How does a helix hold on to a surface where oily side chains sit among charged ones? Burying nonpolar surface is favorable, but taking water away from a charge is costly unless a polar partner replaces it. This is the problem posed by a site spanning helix and strands on profilin from Carpediemonas membranifera.

The target sequence: MSWQEYVDVQLLSTGTLRHAAILGHAGDVWATSNGFNIDQAEIAKIIKGHDDFSILQTGGLTLNGMKYTFIRGDDKTLYMKKLTNGVFLRKTQQAIIVGVHDDQQVPEPAALTVAKLGDYLESVGY

The starting minibinder: DNEAERLRRLYLRTLRFFLEIYTEELATVRRQLRSGSGGNSKALRRQERALERSIRRARRKIRAAQ

The predicted pose of the binder on its target:
């Protein structure tokens, strides 16, 4: 399965996410949904934010033109919000899975969708 | 190793993650209600009740899946 198929089928087709992407730790985009653009500076901030939440707590994170405020994180997952829009950022050994929901989606199913793919990629070495 | 067990652990981890979020949001709403800052108090009381319902629902689901 290609990286774009993971985005299109495992993430977007569930109906739980408005946008999705899979990023590499080197600051590269492996796949992304149509119209969802993440630049290298934004990827670098995501990576640093997983290591140090204060970066996101003080400065937030702009993705695809929307600035999100830090809500919560653990060792693998970050959740950030702008009103009813939210983004889950799931870190694996080699990748970061990005899932965006809007007011048409419920956050808990969105989180499960992202985490399920994240757990799978981790299990196969990514 | 057991797919059903892995999915159960994932589900529990996700519920606990959101329980923490709802708890933090509830604390923030209650602080705003006490101080009179952060907007319309009627809207804040509605948000408070919704968060309380979400917390109760999450706790029930966690108990059921443990």
């Amino acid at each position: 399965m290609s990286w774009q198929e993971y985005v299109d089928v495992q993430l977007l087709s569930t109906g739980t996410l408005r946008h999705a992407a899979i990023l590499g730790h080197a600051g590269d985009v492996w796949a992304t949904s149509n119209g969802f653009n993440i630049d290298q500076a934004e990827i670098a901030k995501i990576i640093k934010g997983h290591d140090d939440f204060s970066i996101l707590q003080t400065g937030g994170l702009t993705l695809n033109g929307m600035k999100y405020t830090f809500i919560r994180g653990d060792d693998k997952t970050l959740y950030m919000k702008k009103l009813t829009n939210g983004v889950f950022l799931r870190k694996t050994q080699q990748a970061i899975i990005v899932g965006v929901h809007d007011d048409q989606q419920v956050p808990e199913p969105a989180a499960l969708t992202v985490a399920k793919l994240g757990d799978y990629l981790e299990s196969v070495g990514y | 190793d057991n797919e059903a067990e892995r999915l159960r652990r994932l589900y529990l981890r996700t519920l606990r993650f959101f329980l923490e979020i709802y708890t933090e949001e509830l604390a923030t709403v209650r602080r705003q209600l006490r101080s009179g800052s952060g907007g319309n108090s009627k809207a804040l009381r509605r948000q408070e009740r919704a968060l309380e319902r979400s917390i109760r629902r999450a706790r029930r689901k966690i108990r059921a899946a443990q």

All structures and effects on binding here are computed, reflecting a prediction model's judgment of the interface rather than any measurement. Each design is made from, and compared with, the best so far, called the reference. The binder has 66 residues, and every residue mentioned with a higher number is the target's; the rest are the binder's.

What does E20->T do, where the first helix's glutamate rests against target R72?

Result: Predicted binding is about the same, and the reference stays. Threonine also touches R72, so this contact seems not to need a negative charge.

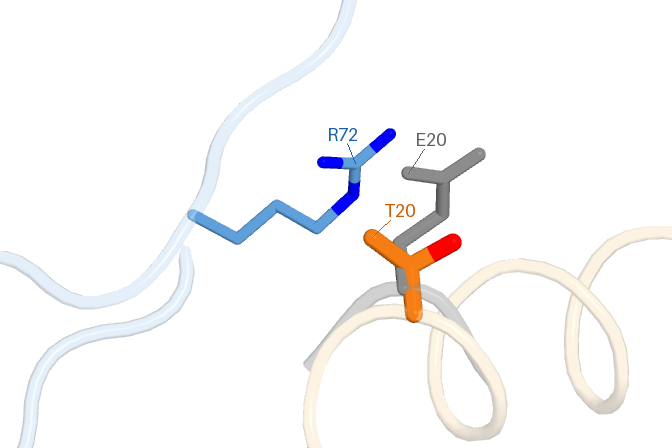
E20->T beside target R72, with the old side chain gray, the new one orange and target residues blue. In every panel, a dashed line is a polar contact in that particular model; the text counts only contacts that most of the models share.

And E24->D, shortening a glutamate that has no stable contact with the target?

Result: The prediction hardly moves, and E24 remains. Aspartate finds no steady partner either.

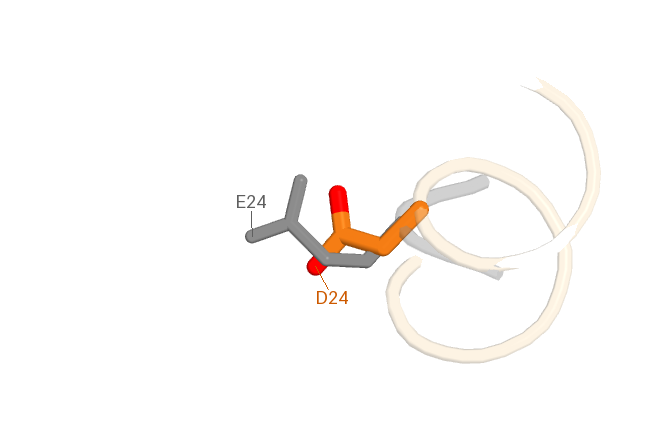
E24->D, with no target residue near enough to draw.

F17 lies across target R72, G73, D74, T77 and Y79. What follows from F17->S?

Result: The design is predicted to bind more tightly and becomes the reference. Serine makes no lasting contact, but T14 and L15 now reach target E108, and F18 reaches Y79. R13 loses both its salt bridge to D119 and its proximity to the like-charged R90, while E20 leaves R72. Removing the ring may let the helix settle more favorably.

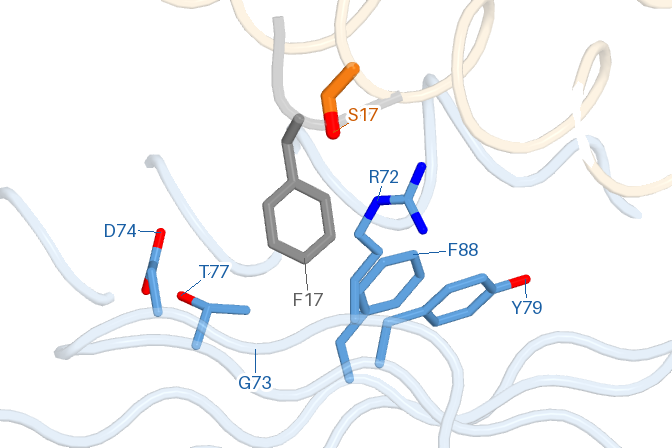
F17->S with target R72, G73, D74, T77, Y79 and F88.

Y22 leans on target E108 and hydrogen-bonds to it. How does Y22->F fare?

Result: It is a far poorer predicted binder. The ring touches P107 and E108, but the hydrogen bond is gone, suggesting that the hydroxyl matters as a partner for the carboxylate.

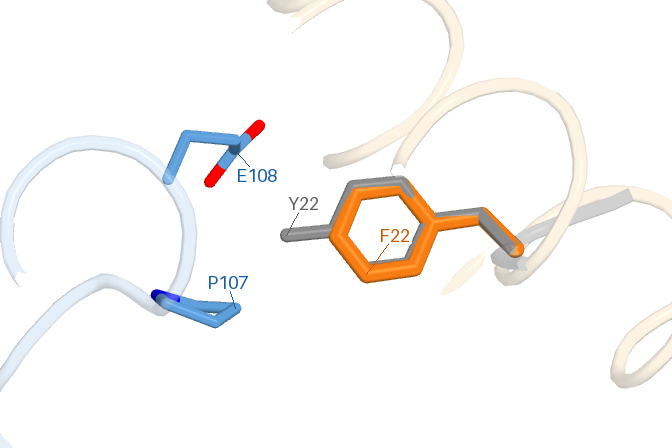
Y22->F with target P107 and E108.

What if E25->F replaces the glutamate that forms a salt bridge with target K81?

Result: The design is predicted to bind much more weakly, and its placement is uncertain. The charge is lost, and a rigid ring may also fit badly here.

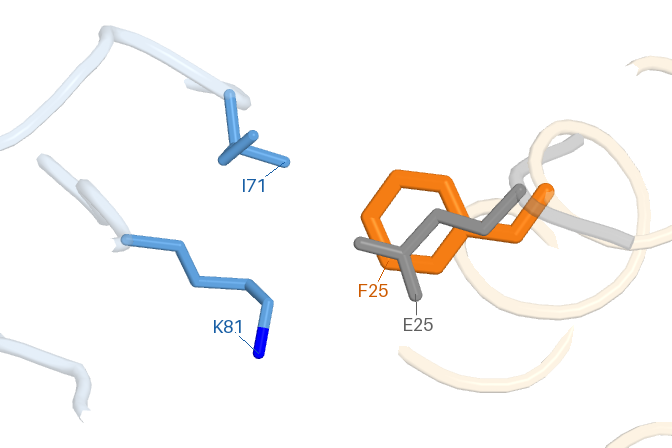
E25->F with target I71 and K81.

I21 sits against target I71 and R72, while R57, on the second helix, pairs with E108. What comes of I21->W/R57->H?

Result: This is a much poorer predicted binder, with no reliable docking arrangement. Crowding at 21 or loss of the salt bridge could be responsible, but the two cannot be separated.

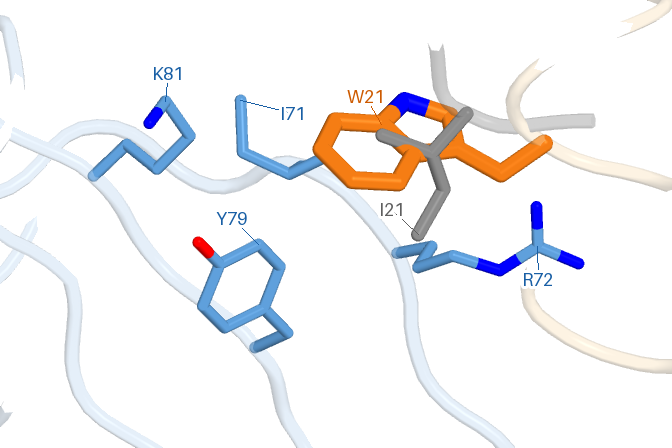
I21->W with target I71, R72, Y79 and K81.

How about Y22->V, putting a small branched side chain in place of the tyrosine bonded to target E108?

Result: The variant is predicted to bind far more weakly and cannot be placed with confidence. Valine, like phenylalanine, offers no hydroxyl, which again points to the hydrogen bond.

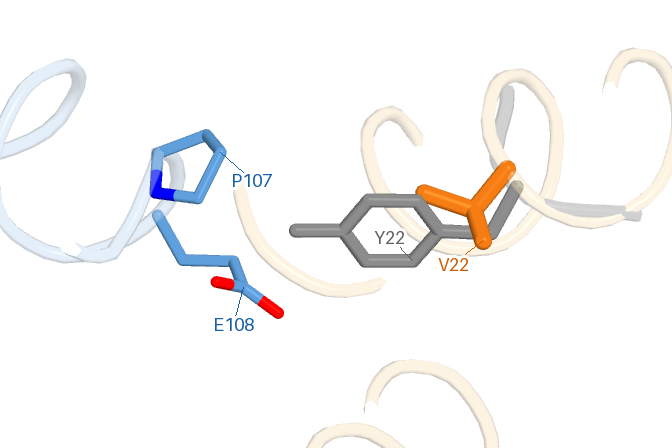
Y22->V laid onto the earlier design's pose, with target P107 and E108.

What happens with E25->D, which puts the same charge opposite target K81 on a shorter side chain?

Result: A poorer predicted binder emerges, although the salt bridge survives. Charge alone seems insufficient, and glutamate's extra reach may allow better geometry.

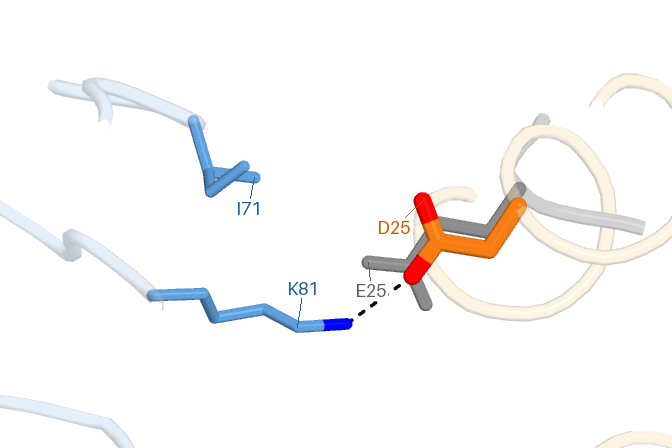
E25->D with target I71 and K81.

F18 nestles among target Y79, F88, P107, E108 and A111. What does F18->R bring?

Result: The design is predicted to bind much more weakly. It docks differently, with arginine touching K76 and pairing with D119, close to the positive R90. The largely nonpolar pocket probably cannot accommodate a buried charge.

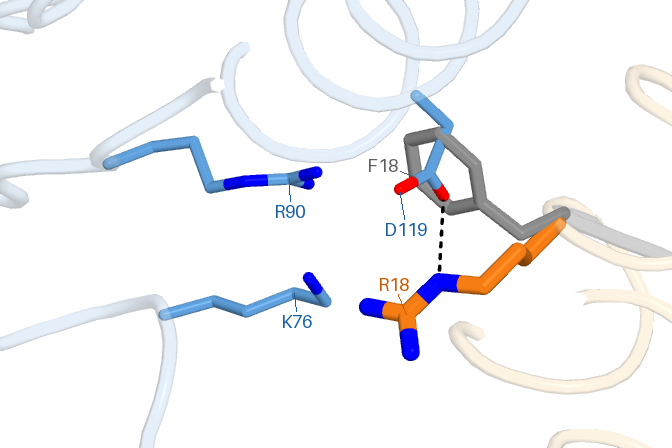
F18->R with target K76, R90 and D119, the old binder laid onto the new pose.

I21->V trims one carbon from the side chain touching target I71 and R72. What is the effect?

Result: It makes a far poorer predicted binder. Valine keeps R72 but loses I71, so that small nonpolar contact appears important.

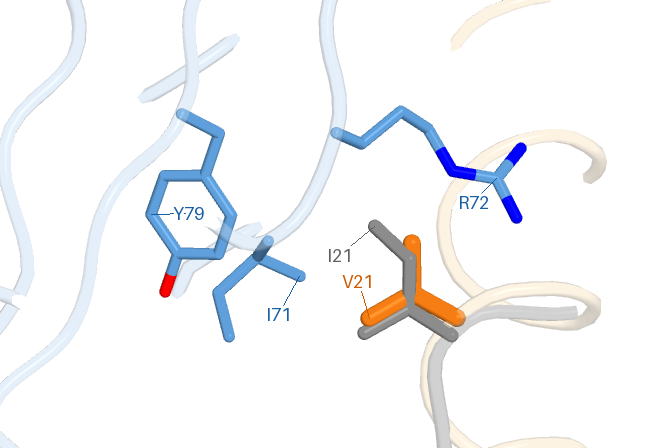
I21->V with target I71, R72 and Y79.

Near the start of the first helix, E3 has no regular target partner. What about E3->P?

Result: Predicted binding is essentially unchanged, and E3 stays. Proline also makes no steady contact, and is probably tolerated because a helix's first turn does not need its backbone NH groups for helical hydrogen bonds.

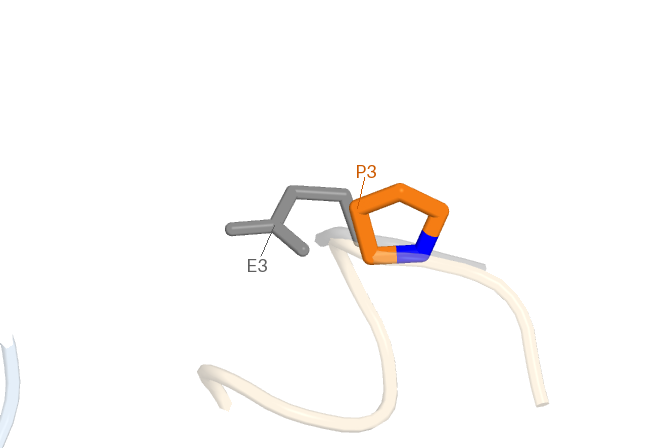
E3->P, with no target residue close enough to show.

Y11 only grazes target L112. Where does Y11->W lead?

Result: This is a better predicted binder, and the new reference carries W11 along with S17. Tryptophan lies against E108, P109 and L112, its larger ring system apparently covering a stretch of target helix that tyrosine leaves open.

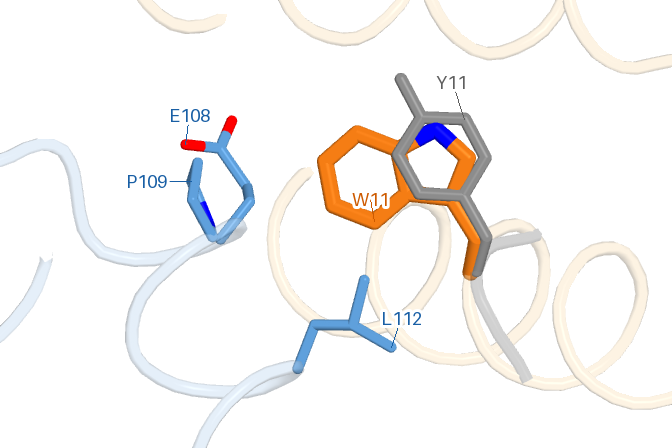
Y11->W with target E108, P109 and L112.

In this reference I21 meets target I71 and R72, and R57 touches V106 while pairing with E108. How does I21->F/R57->L compare?

Result: It is predicted to bind far more weakly, with no trustworthy placement. Once more an aromatic ring at 21 arrives together with the loss of arginine at 57, so neither can be blamed alone.

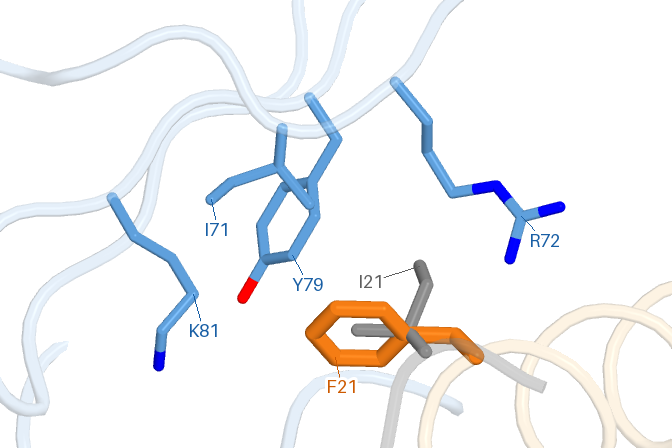
I21->F with target I71, R72, Y79 and K81.

R6 has no settled contact, whereas F18 touches target Y79, F88, P107 and E108. What does R6->M/F18->L do?

Result: The pair gives a much poorer predicted binder whose position is unresolved. Leucine may underfill the pocket, though a contribution from M6 cannot be excluded.

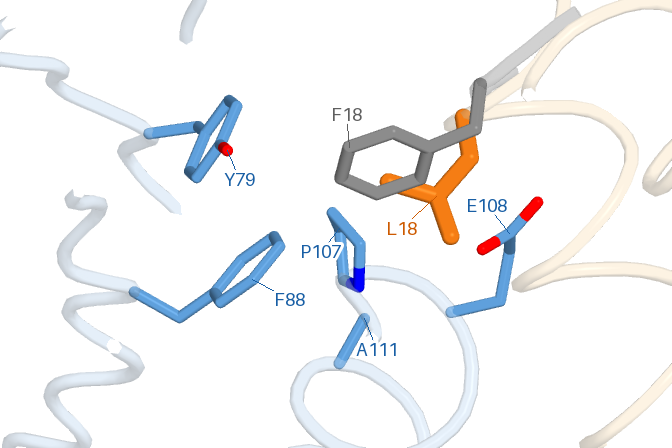
F18->L with target Y79, F88, P107, E108 and A111.

On the second helix, A58 just brushes target E108, and K61 skims V106, E108 and P109. What should we expect of A58->R/K61->H?

Result: The design is predicted to bind more weakly. R58 gains a salt bridge to E108 and R6 gains one to D119, while H61 has no stable contact. However, W11 loses L112, and Y22 loses both its hydrogen bond and its packing with E108. The new charge pairs seem not to repay what is disturbed.

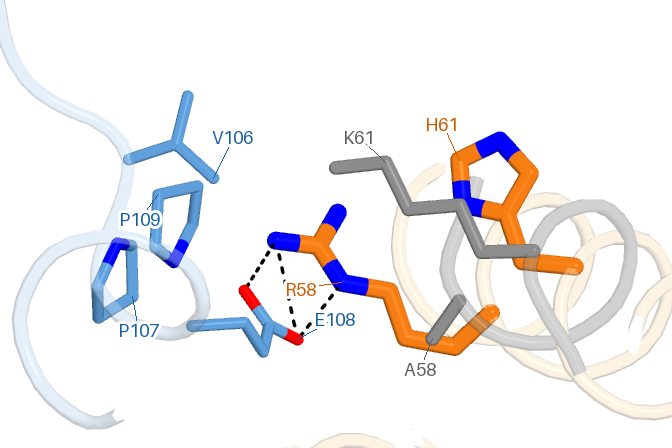
A58->R/K61->H with target V106, P107, E108 and P109.

L10 rests on target L112 and A115. What happens when L10->I moves its branch point?

Result: The isomer is a poorer predicted binder. Isoleucine makes only glancing contact with L112, A115 and D119, suggesting that leucine's shape fits this surface better.

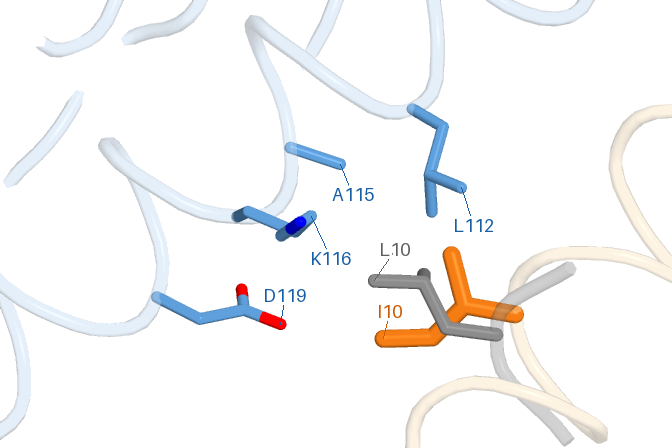
L10->I with target L112, A115, K116 and D119.

With W11 present, how does F18->R fare, replacing the ring that meets target Y79, F88, P107 and E108?

Result: Again the design is predicted to bind far more weakly. The binder shifts, bringing arginine against K76 and into a salt bridge with D119, near R90. Tryptophan evidently cannot make up for the change.

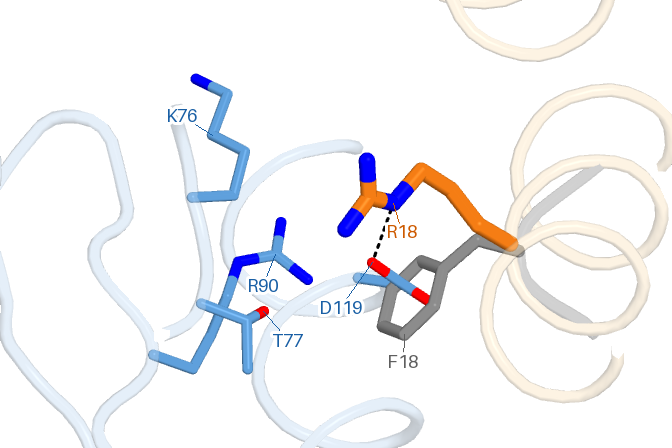
F18->R with target K76, T77, R90 and D119, the old binder laid onto the new pose.

T14 contacts target E108, which A58 scarcely reaches. What comes of T14->V/A58->V?

Result: The design is predicted to bind more tightly, and both valines enter the reference. V14 touches A111 as well as E108, and V58 now sits against E108. Modest additions of nonpolar surface probably improve the fit, although neither substitution is tested alone.

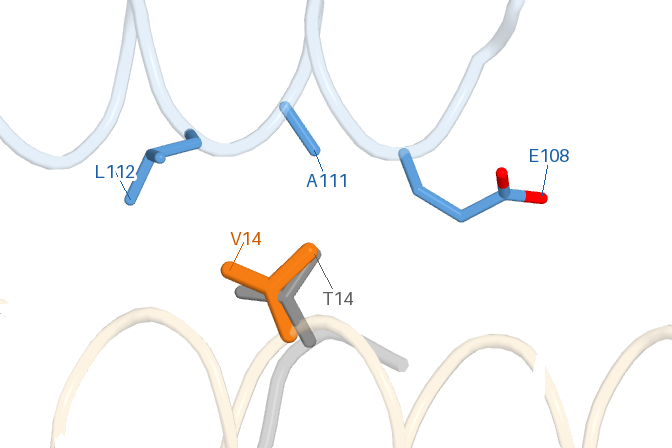
T14->V with target E108, A111 and L112.

What does E25->L do, exchanging the salt-bridge partner of target K81 for an uncharged side chain?

Result: Predicted binding stays about level, so the reference keeps E25. Leucine lies against K81, presumably along its hydrocarbon stem. Taken with aspartate and phenylalanine, tried in an earlier reference, this suggests that reach and shape matter more here than charge.

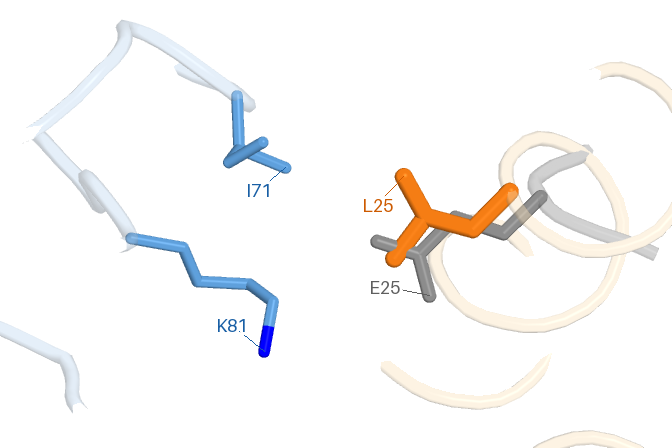
E25->L with target I71 and K81.

The best design overall carries Y11->W/T14->V/F17->S/A58->V and is a far better predicted binder than the start, with a confidently modelled interface.

Its sequence: DNEAERLRRLWLRVLRSFLEIYTEELATVRRQLRSGSGGNSKALRRQERALERSIRRVRRKIRAAQ

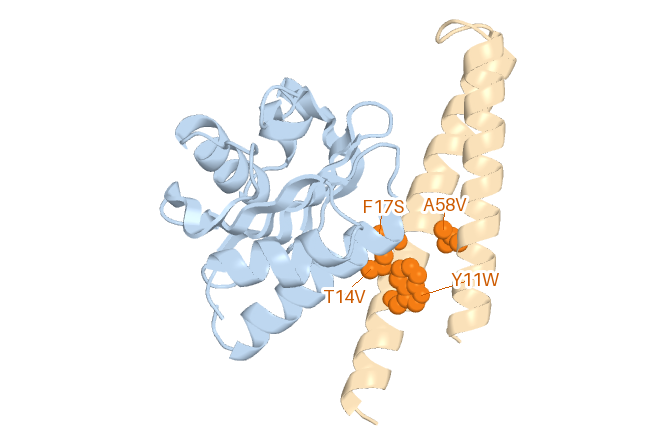
The final complex, with the target pale blue, the binder pale orange and side chains that differ from the start as orange spheres.

So what does this target want from a binder? Along the target's helix, the predictions favor a fitted nonpolar face: L7 and L10 against L112 and K116, a broad tryptophan at 11 over P109 and L112, and valine at 14 near A111, introduced together with valine at 58. Toward the strands, they favor phenylalanine at 18 among Y79, F88 and P107, isoleucine at 21 reaching I71, and a small serine at 17. Position 25 can meet K81 with either glutamate or leucine.

Target E108 is the polar center of the modelled interface. Binder W11, V14, L15, F18 and V58 surround it, while Y22 supplies a hydrogen bond and R57 and K61 supply salt bridges, so the covered charge still has partners.

The predictions disfavor removing the hydroxyl at 22, placing arginine at 18, shortening 21, shifting the branch at 10, and using a short acid or an aromatic ring at 25. The substitutions tried at 3, 20 and 24 make little difference. Above all, they favor keeping the close packing and the Y22 hydrogen bond over adding salt bridges at their expense.